# Stepwise replacements in a minibinder against a RelE/ParE family toxin

The starting design was a 94-residue minibinder that laid its second and third helices against a largely helical face of its target, a type II toxin-antitoxin system RelE/ParE family toxin from Armatimonas.

Target sequence: MTWVVLRTERAEIDIDQLASRVARLRGPEYVGRWDEGLSVAIDSLADFPGPRSFPRNIEESERRRAEVRVRLYNGPDKKPATSVACHIFFALYDPTQGEETGRVLVLRVIGTRTQAASDVLKGTDSSNDEP

Starting design: EEEEEEEEEEEIEYLEELLEEVEEEEEDESENPEEKAKKIYKLLVKLMKLVNKKLRKIEANNGGGFSKEDKEKFEKLLQKAIKLYRRYLRKRKQ

On binder helix 2, Y41, L44, V45 and M48 gathered around target P28. Along helix 3, E75 and L78 met target R24, I82 rested on target A19 and A23, and R86 reached an acidic patch formed by target E12, D16 and D35.

All structures and binding changes described here came from a model's prediction and assessment of each interface, not from measurement. Each step was made on the running best, and its replacements were kept only if predicted binding improved.

## Step 1: L44F

Binder L44, which lay against target P28, was replaced by phenylalanine. Predicted affinity hardly moved, and leucine stayed. The ring reached target V31 as well as P28, but binder Y41 lost its contacts with target P28 and E29, so gain and loss may have cancelled.

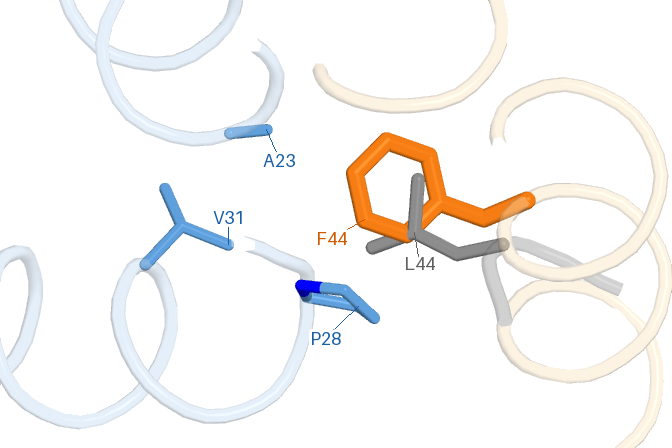
L44F beside target A23, P28 and V31, with the old side chain in gray, the new one in orange and target residues in blue. Only one of the repeated predictions is pictured each time, with dashes for its possible hydrogen bonds; the text goes by what most predictions agree on, which may be fewer bonds.

## Step 2: R86K + R90N

Binder R86, salt-bridged to target E12, D16 and D35, became lysine, while R90, which only grazed target E12, became asparagine. Predicted affinity fell sharply, and the binder could not be placed reliably. Lysine keeps the charge but may bridge several carboxylates less well than arginine's broad guanidinium group, although R90N could have contributed.

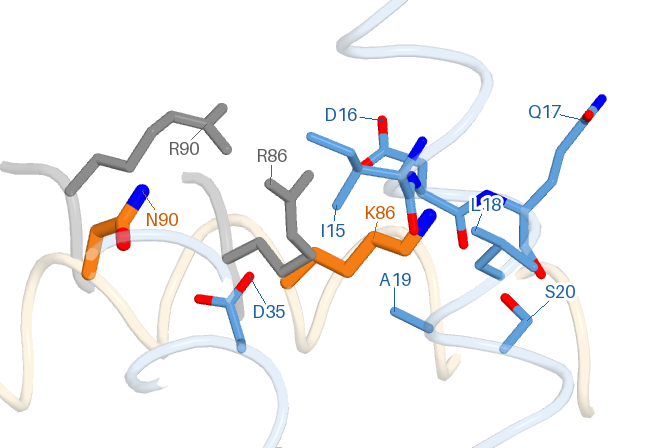
R86K + R90N laid onto the earlier design's pose, near target I15, D16 and D35.

## Step 3: I82W

Tryptophan replaced binder I82, which sat on target A19 and A23. The variant was predicted to bind far worse and had no dependable bound arrangement. These small alanines probably let the helices approach too closely to admit an indole ring.

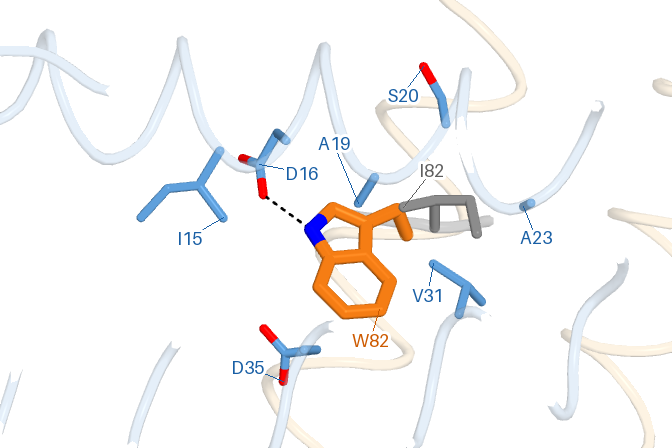
I82W among target A19, S20, A23 and V31.

## Step 4: R86F

Binder R86, which touched target I15 besides pairing with the acidic patch, was changed to phenylalanine. This was predicted to impair binding severely, leaving the binder's position uncertain. A ring might cover I15, but it offers the carboxylates neither a positive charge nor hydrogen-bond donors.

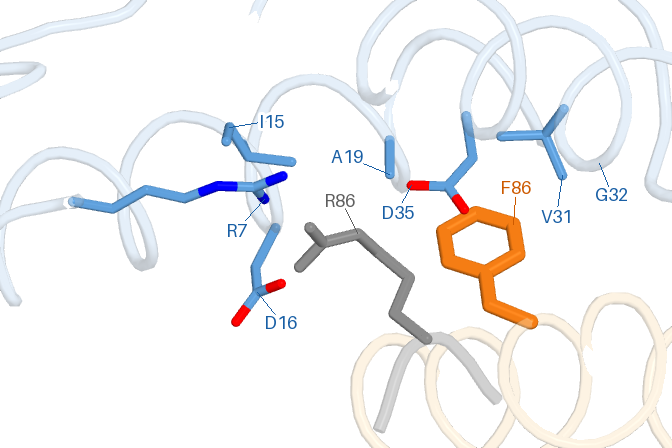
R86F with target R7, I15, D16 and D35.

## Step 5: R86Q

The same arginine, the partner of target E12, D16 and D35, next became glutamine. Predicted affinity fell steeply, and no trustworthy complex emerged. Polarity alone was apparently insufficient, which suggested that the patch needed arginine's charge and reach.

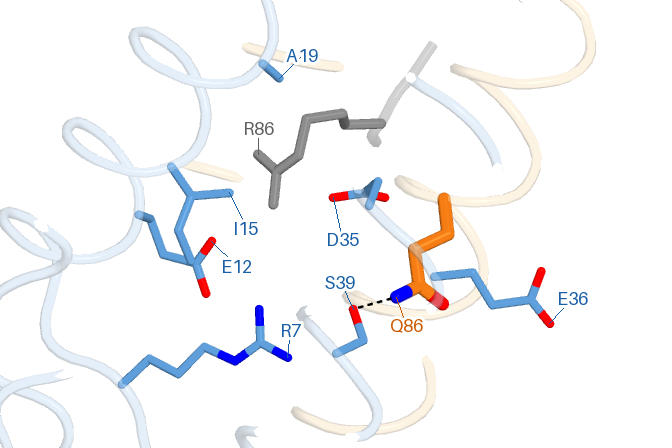
R86Q near target R7, E12, I15 and D35.

## Step 6: I82Y

Tyrosine took the place of binder I82 over target A19 and A23. The design was predicted to bind much worse, and its placement was unresolved. As with tryptophan, a rigid ring probably fitted poorly between the helices.

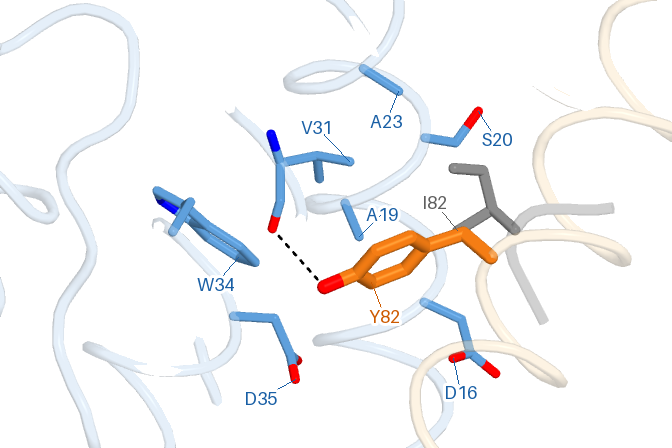
I82Y facing target A19, S20, A23 and V31.

## Step 7: K93R

Near the end of helix 3, binder K93, which just brushed target S39, became arginine. Predicted affinity rose, making this variant the running best. R93 formed salt bridges with target D35 and E36 and a hydrogen bond to S39, while binder I82 gained contact with target V31. The guanidinium group probably linked neighbouring polar groups that lysine's single amine could not span.

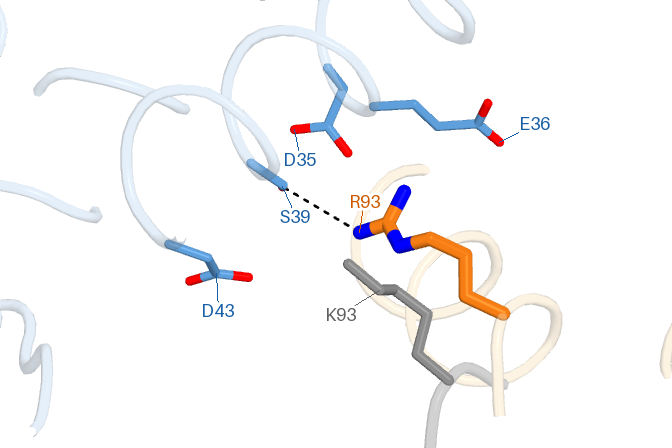
K93R alongside target D35, E36, S39 and D43.

## Step 8: Y85T

Binder Y85, lying over target V31 and G32, was shortened to threonine. Predicted binding was essentially unchanged, and tyrosine was retained. T85 made no lasting contact with the target, suggesting that the ring's packing was dispensable.

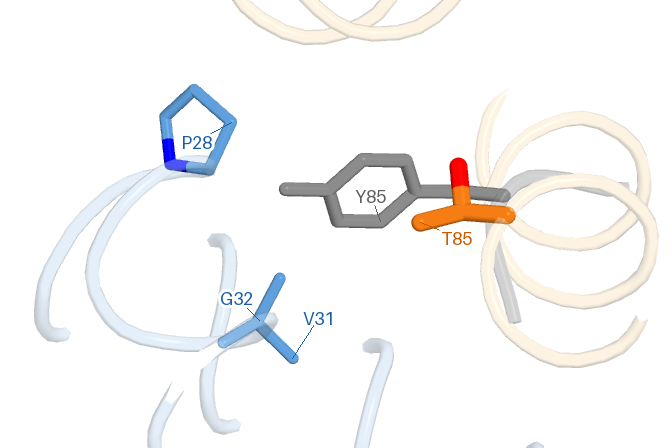
Y85T opposite target P28, V31 and G32.

## Step 9: L55W

On helix 2, binder L55, which leaned on target R24, was replaced by tryptophan. The replacement was predicted to impair binding. W55 kept no consistent contact with the target, perhaps because the bulky ring could not settle where leucine had flanked the arginine.

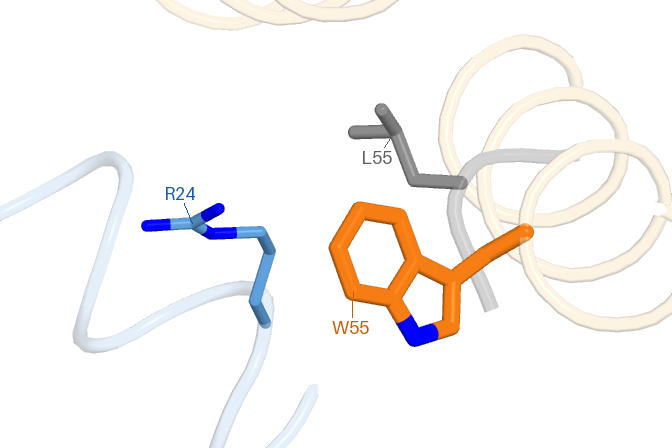
L55W and target R24.

## Step 10: E6A

Alanine replaced binder E6, a helix 1 residue without a regular target partner. Predicted affinity held level, so the running best stood. The alanine was equally uninvolved, as expected of a position away from the interface.

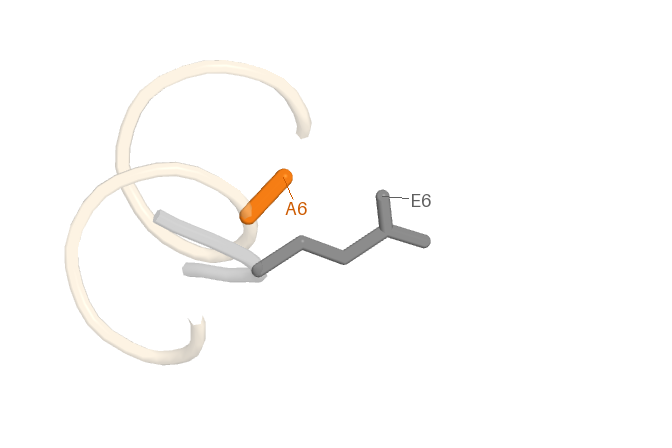
E6A, with no target residue close enough to draw.

## Step 11: M48W

Binder M48, in contact with target P28, became tryptophan. The variant was predicted to bind about as well and was not kept. W48 lay against target G27 and P28 and hydrogen-bonded to the backbone of A23. Elsewhere, binder Q79 gained contact with target S20, while binder Y85 lost target G32. This site apparently had room for a ring, but the added contacts brought no net benefit.

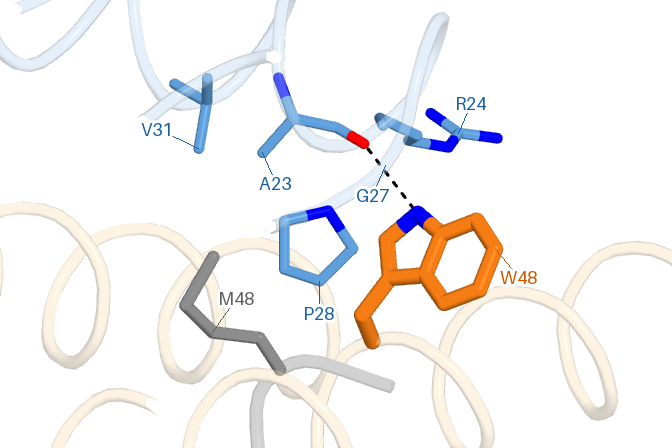
M48W beside target A23, G27 and P28.

## Step 12: I82H

Binder I82, now nestled against target A19, S20 and V31, was changed to histidine. Predicted affinity fell drastically, with no reliable docking geometry. Every ring tried here had now fared badly, suggesting a need for a compact aliphatic shape. Burying histidine's polar nitrogens may have added a further cost.

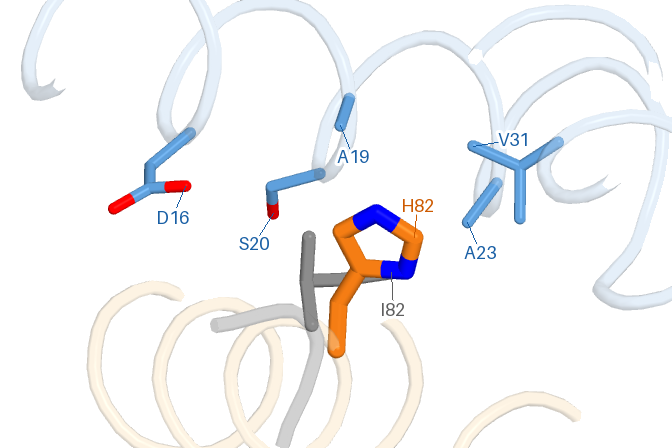
I82H amid target A19, S20, A23 and V31.

## Step 13: N52S + L89H

Serine replaced binder N52, which touched target R24, and histidine replaced binder L89, which covered target G32 and D35. Together they were predicted to impair binding greatly, and the complex became uncertain. Either lost support for R24 or a polar ring crowding G32 could have been responsible.

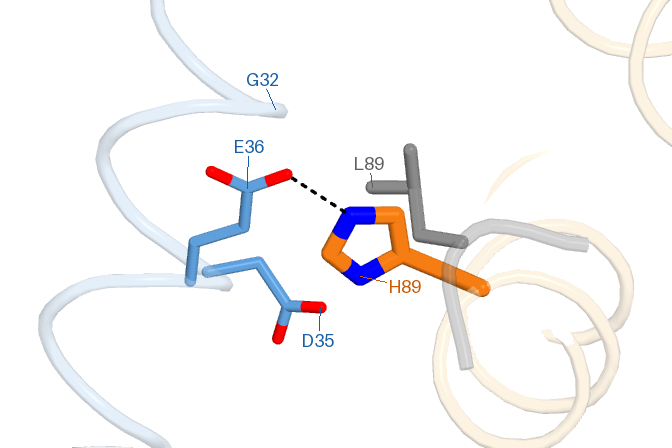
L89H near target G32, D35 and E36.

## Step 14: V45I

Binder V45, resting on target P28, was enlarged to isoleucine. This design was predicted to bind better, and V45I joined K93R in the running best. I45 still touched P28, so the contacts did not explain the gain, though the extra carbon may have made the fit snugger.

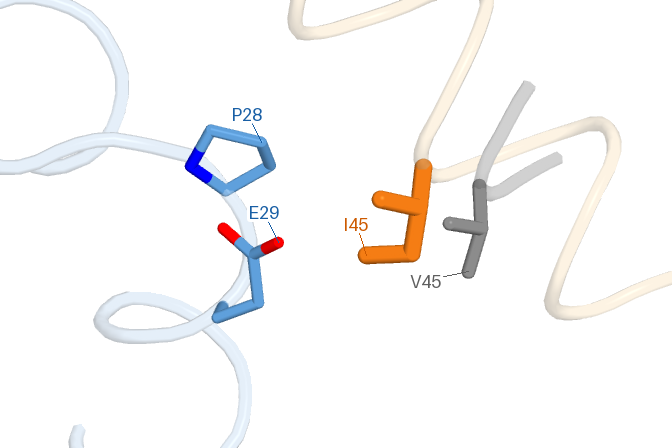
V45I next to target P28 and E29.

## Step 15: E72D + L78K

On helix 3, binder E72, which had no persistent target contact, became aspartate, and L78, which flanked target R24, became lysine. Predicted affinity fell heavily, and no binding mode could be assigned with confidence. A positive charge in place of nonpolar packing beside R24 was the likelier cause, but neither replacement was tested alone.

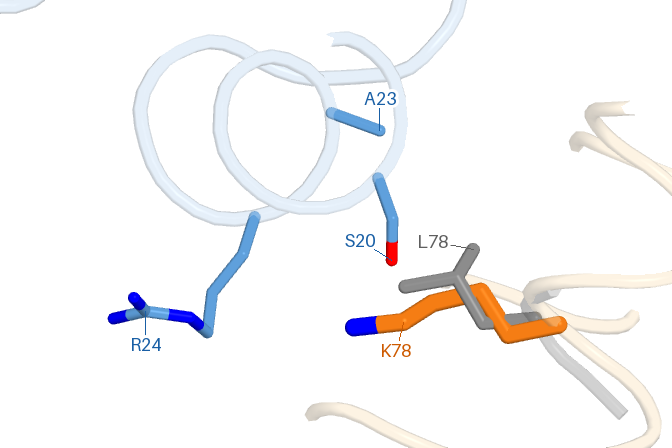
L78K with target S20, A23 and R24.

## Step 16: R56D + Q79F

Binder R56, hydrogen-bonded to the backbone of target R24, became aspartate, while binder Q79, in marginal contact with target S20, became phenylalanine. The pair was predicted to improve binding, and both entered the running best.

D56 formed a salt bridge with target R24, and F79 settled against target D16 and Q17. R24 also gained a backbone hydrogen bond with binder N52 but lost its salt bridge to binder E75. The benefit could have come from the complementary charge, the new packing or both.

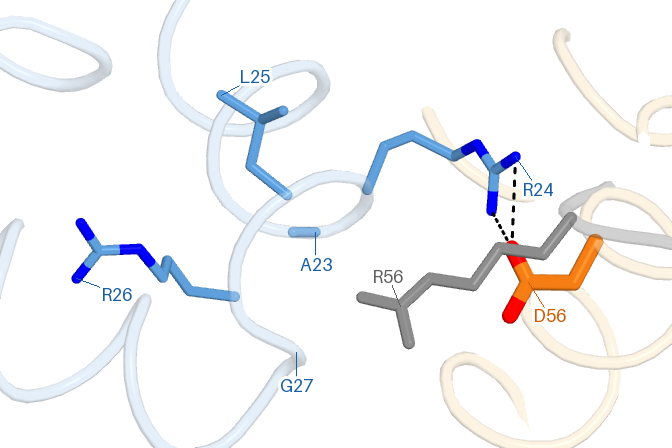
R56D beside target A23, R24 and L25.

## Step 17: E3V

Binder E3, on helix 1 and clear of the target, was replaced by valine. Predicted affinity stayed much the same, and glutamate remained. V3 did not engage the target either, and a salt bridge that showed up between binder R93 and target E36 brought no evident advantage.

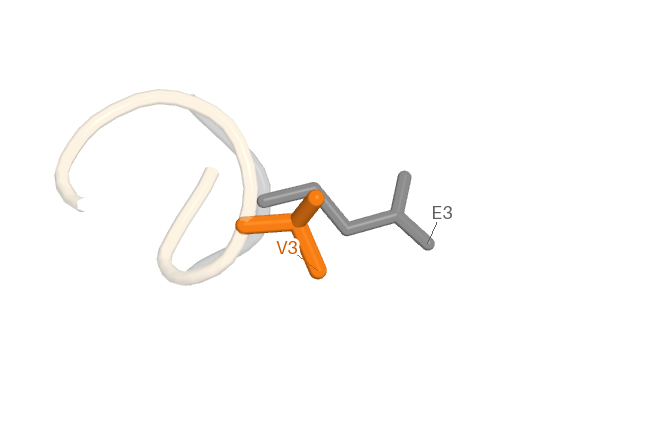
E3V, with no target residue within drawing range.

## Step 18: V22A + S30T

Binder V22 in helix 1 became alanine, and S30 in a loop became threonine; neither had a stable target contact. The variant was predicted to bind worse. The new residues also stayed off the target, so the contacts offered no explanation, although an effect on the binder's own fold was possible.

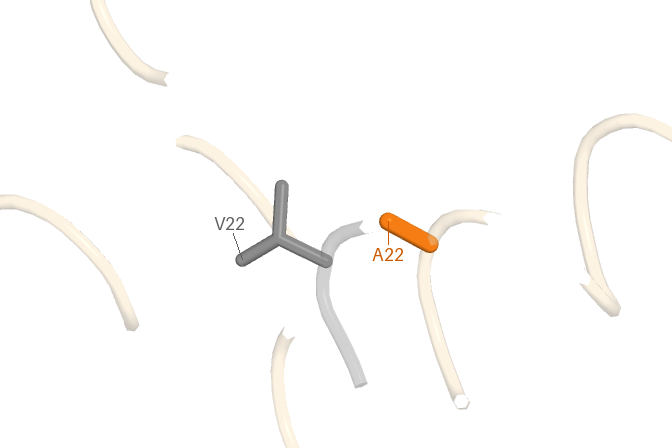
V22A, with the old binder laid onto the new pose and no target residue near enough to show.

## Step 19: L89I

Binder L89, spanning target G32 and D35, was exchanged for its isomer isoleucine. Predicted affinity fell. I89 kept G32 but lost D35, while binder R90 gained a salt bridge to target E12 and approached the like-charged target R7. Branching nearer the backbone probably covered this surface less well.

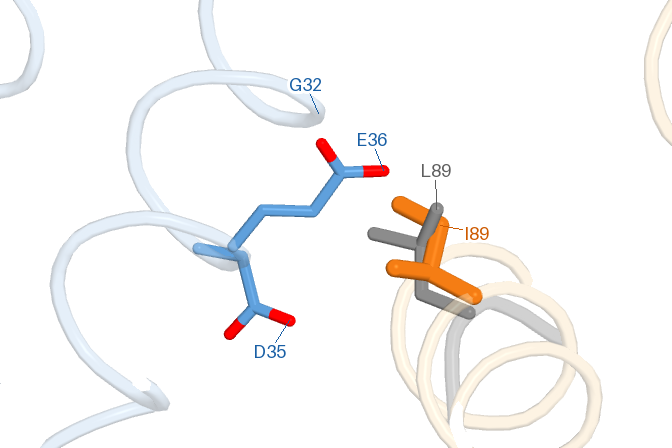
L89I facing target G32, D35 and E36.

## The final design: V45I + R56D + Q79F + K93R

The best design overall was the one reached in step 16. It was predicted to bind far better than the starting design, with a confidently modelled interface.

Final design: EEEEEEEEEEEIEYLEELLEEVEEEEEDESENPEEKAKKIYKLLIKLMKLVNKKLDKIEANNGGGFSKEDKEKFEKLLFKAIKLYRRYLRKRRQ

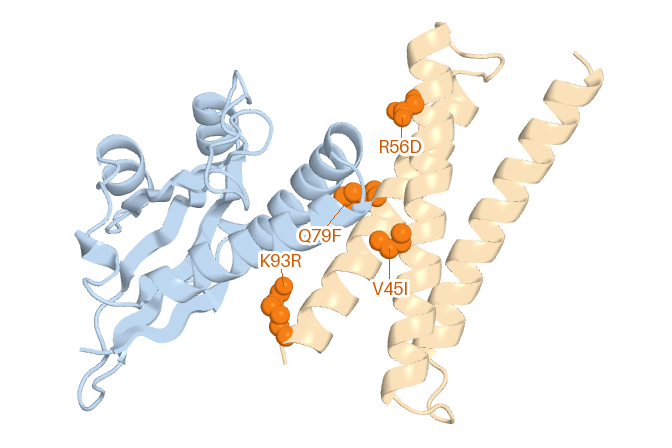
The final complex, with the target in pale blue, the binder in pale orange and side chains that differ from the start as orange spheres.

The predictions favored arginine opposite the target's acidic surface, with binder R86 engaging target E12, D16 and D35 and binder R93 reaching target D35 and S39. On the same helix they favored aliphatic side chains over small target residues: isoleucine at 82 against A19, S20 and V31, and leucine at 89 across G32 and onto D35.

Target R24 was best served by a mixed collar of binder residues, with L55 and L78 for packing, N52 for hydrogen bonding, and D56 and E59 for opposite charge. Target P28 suited nonpolar neighbours such as binder I45 and M48, while binder K49 paired with target E29. Binder F79 added packing on target D16 and Q17, although it and D56 were supported only as a pair.

The predictions argued against rings at binder position 82, neutral residues at 86, tryptophan at 55 and isoleucine at 89. Lysine at 78 or 86 was also suspect, on the evidence of paired replacements. Larger aromatics at 44 and 48 were tolerated, but their additional contacts did not raise predicted affinity.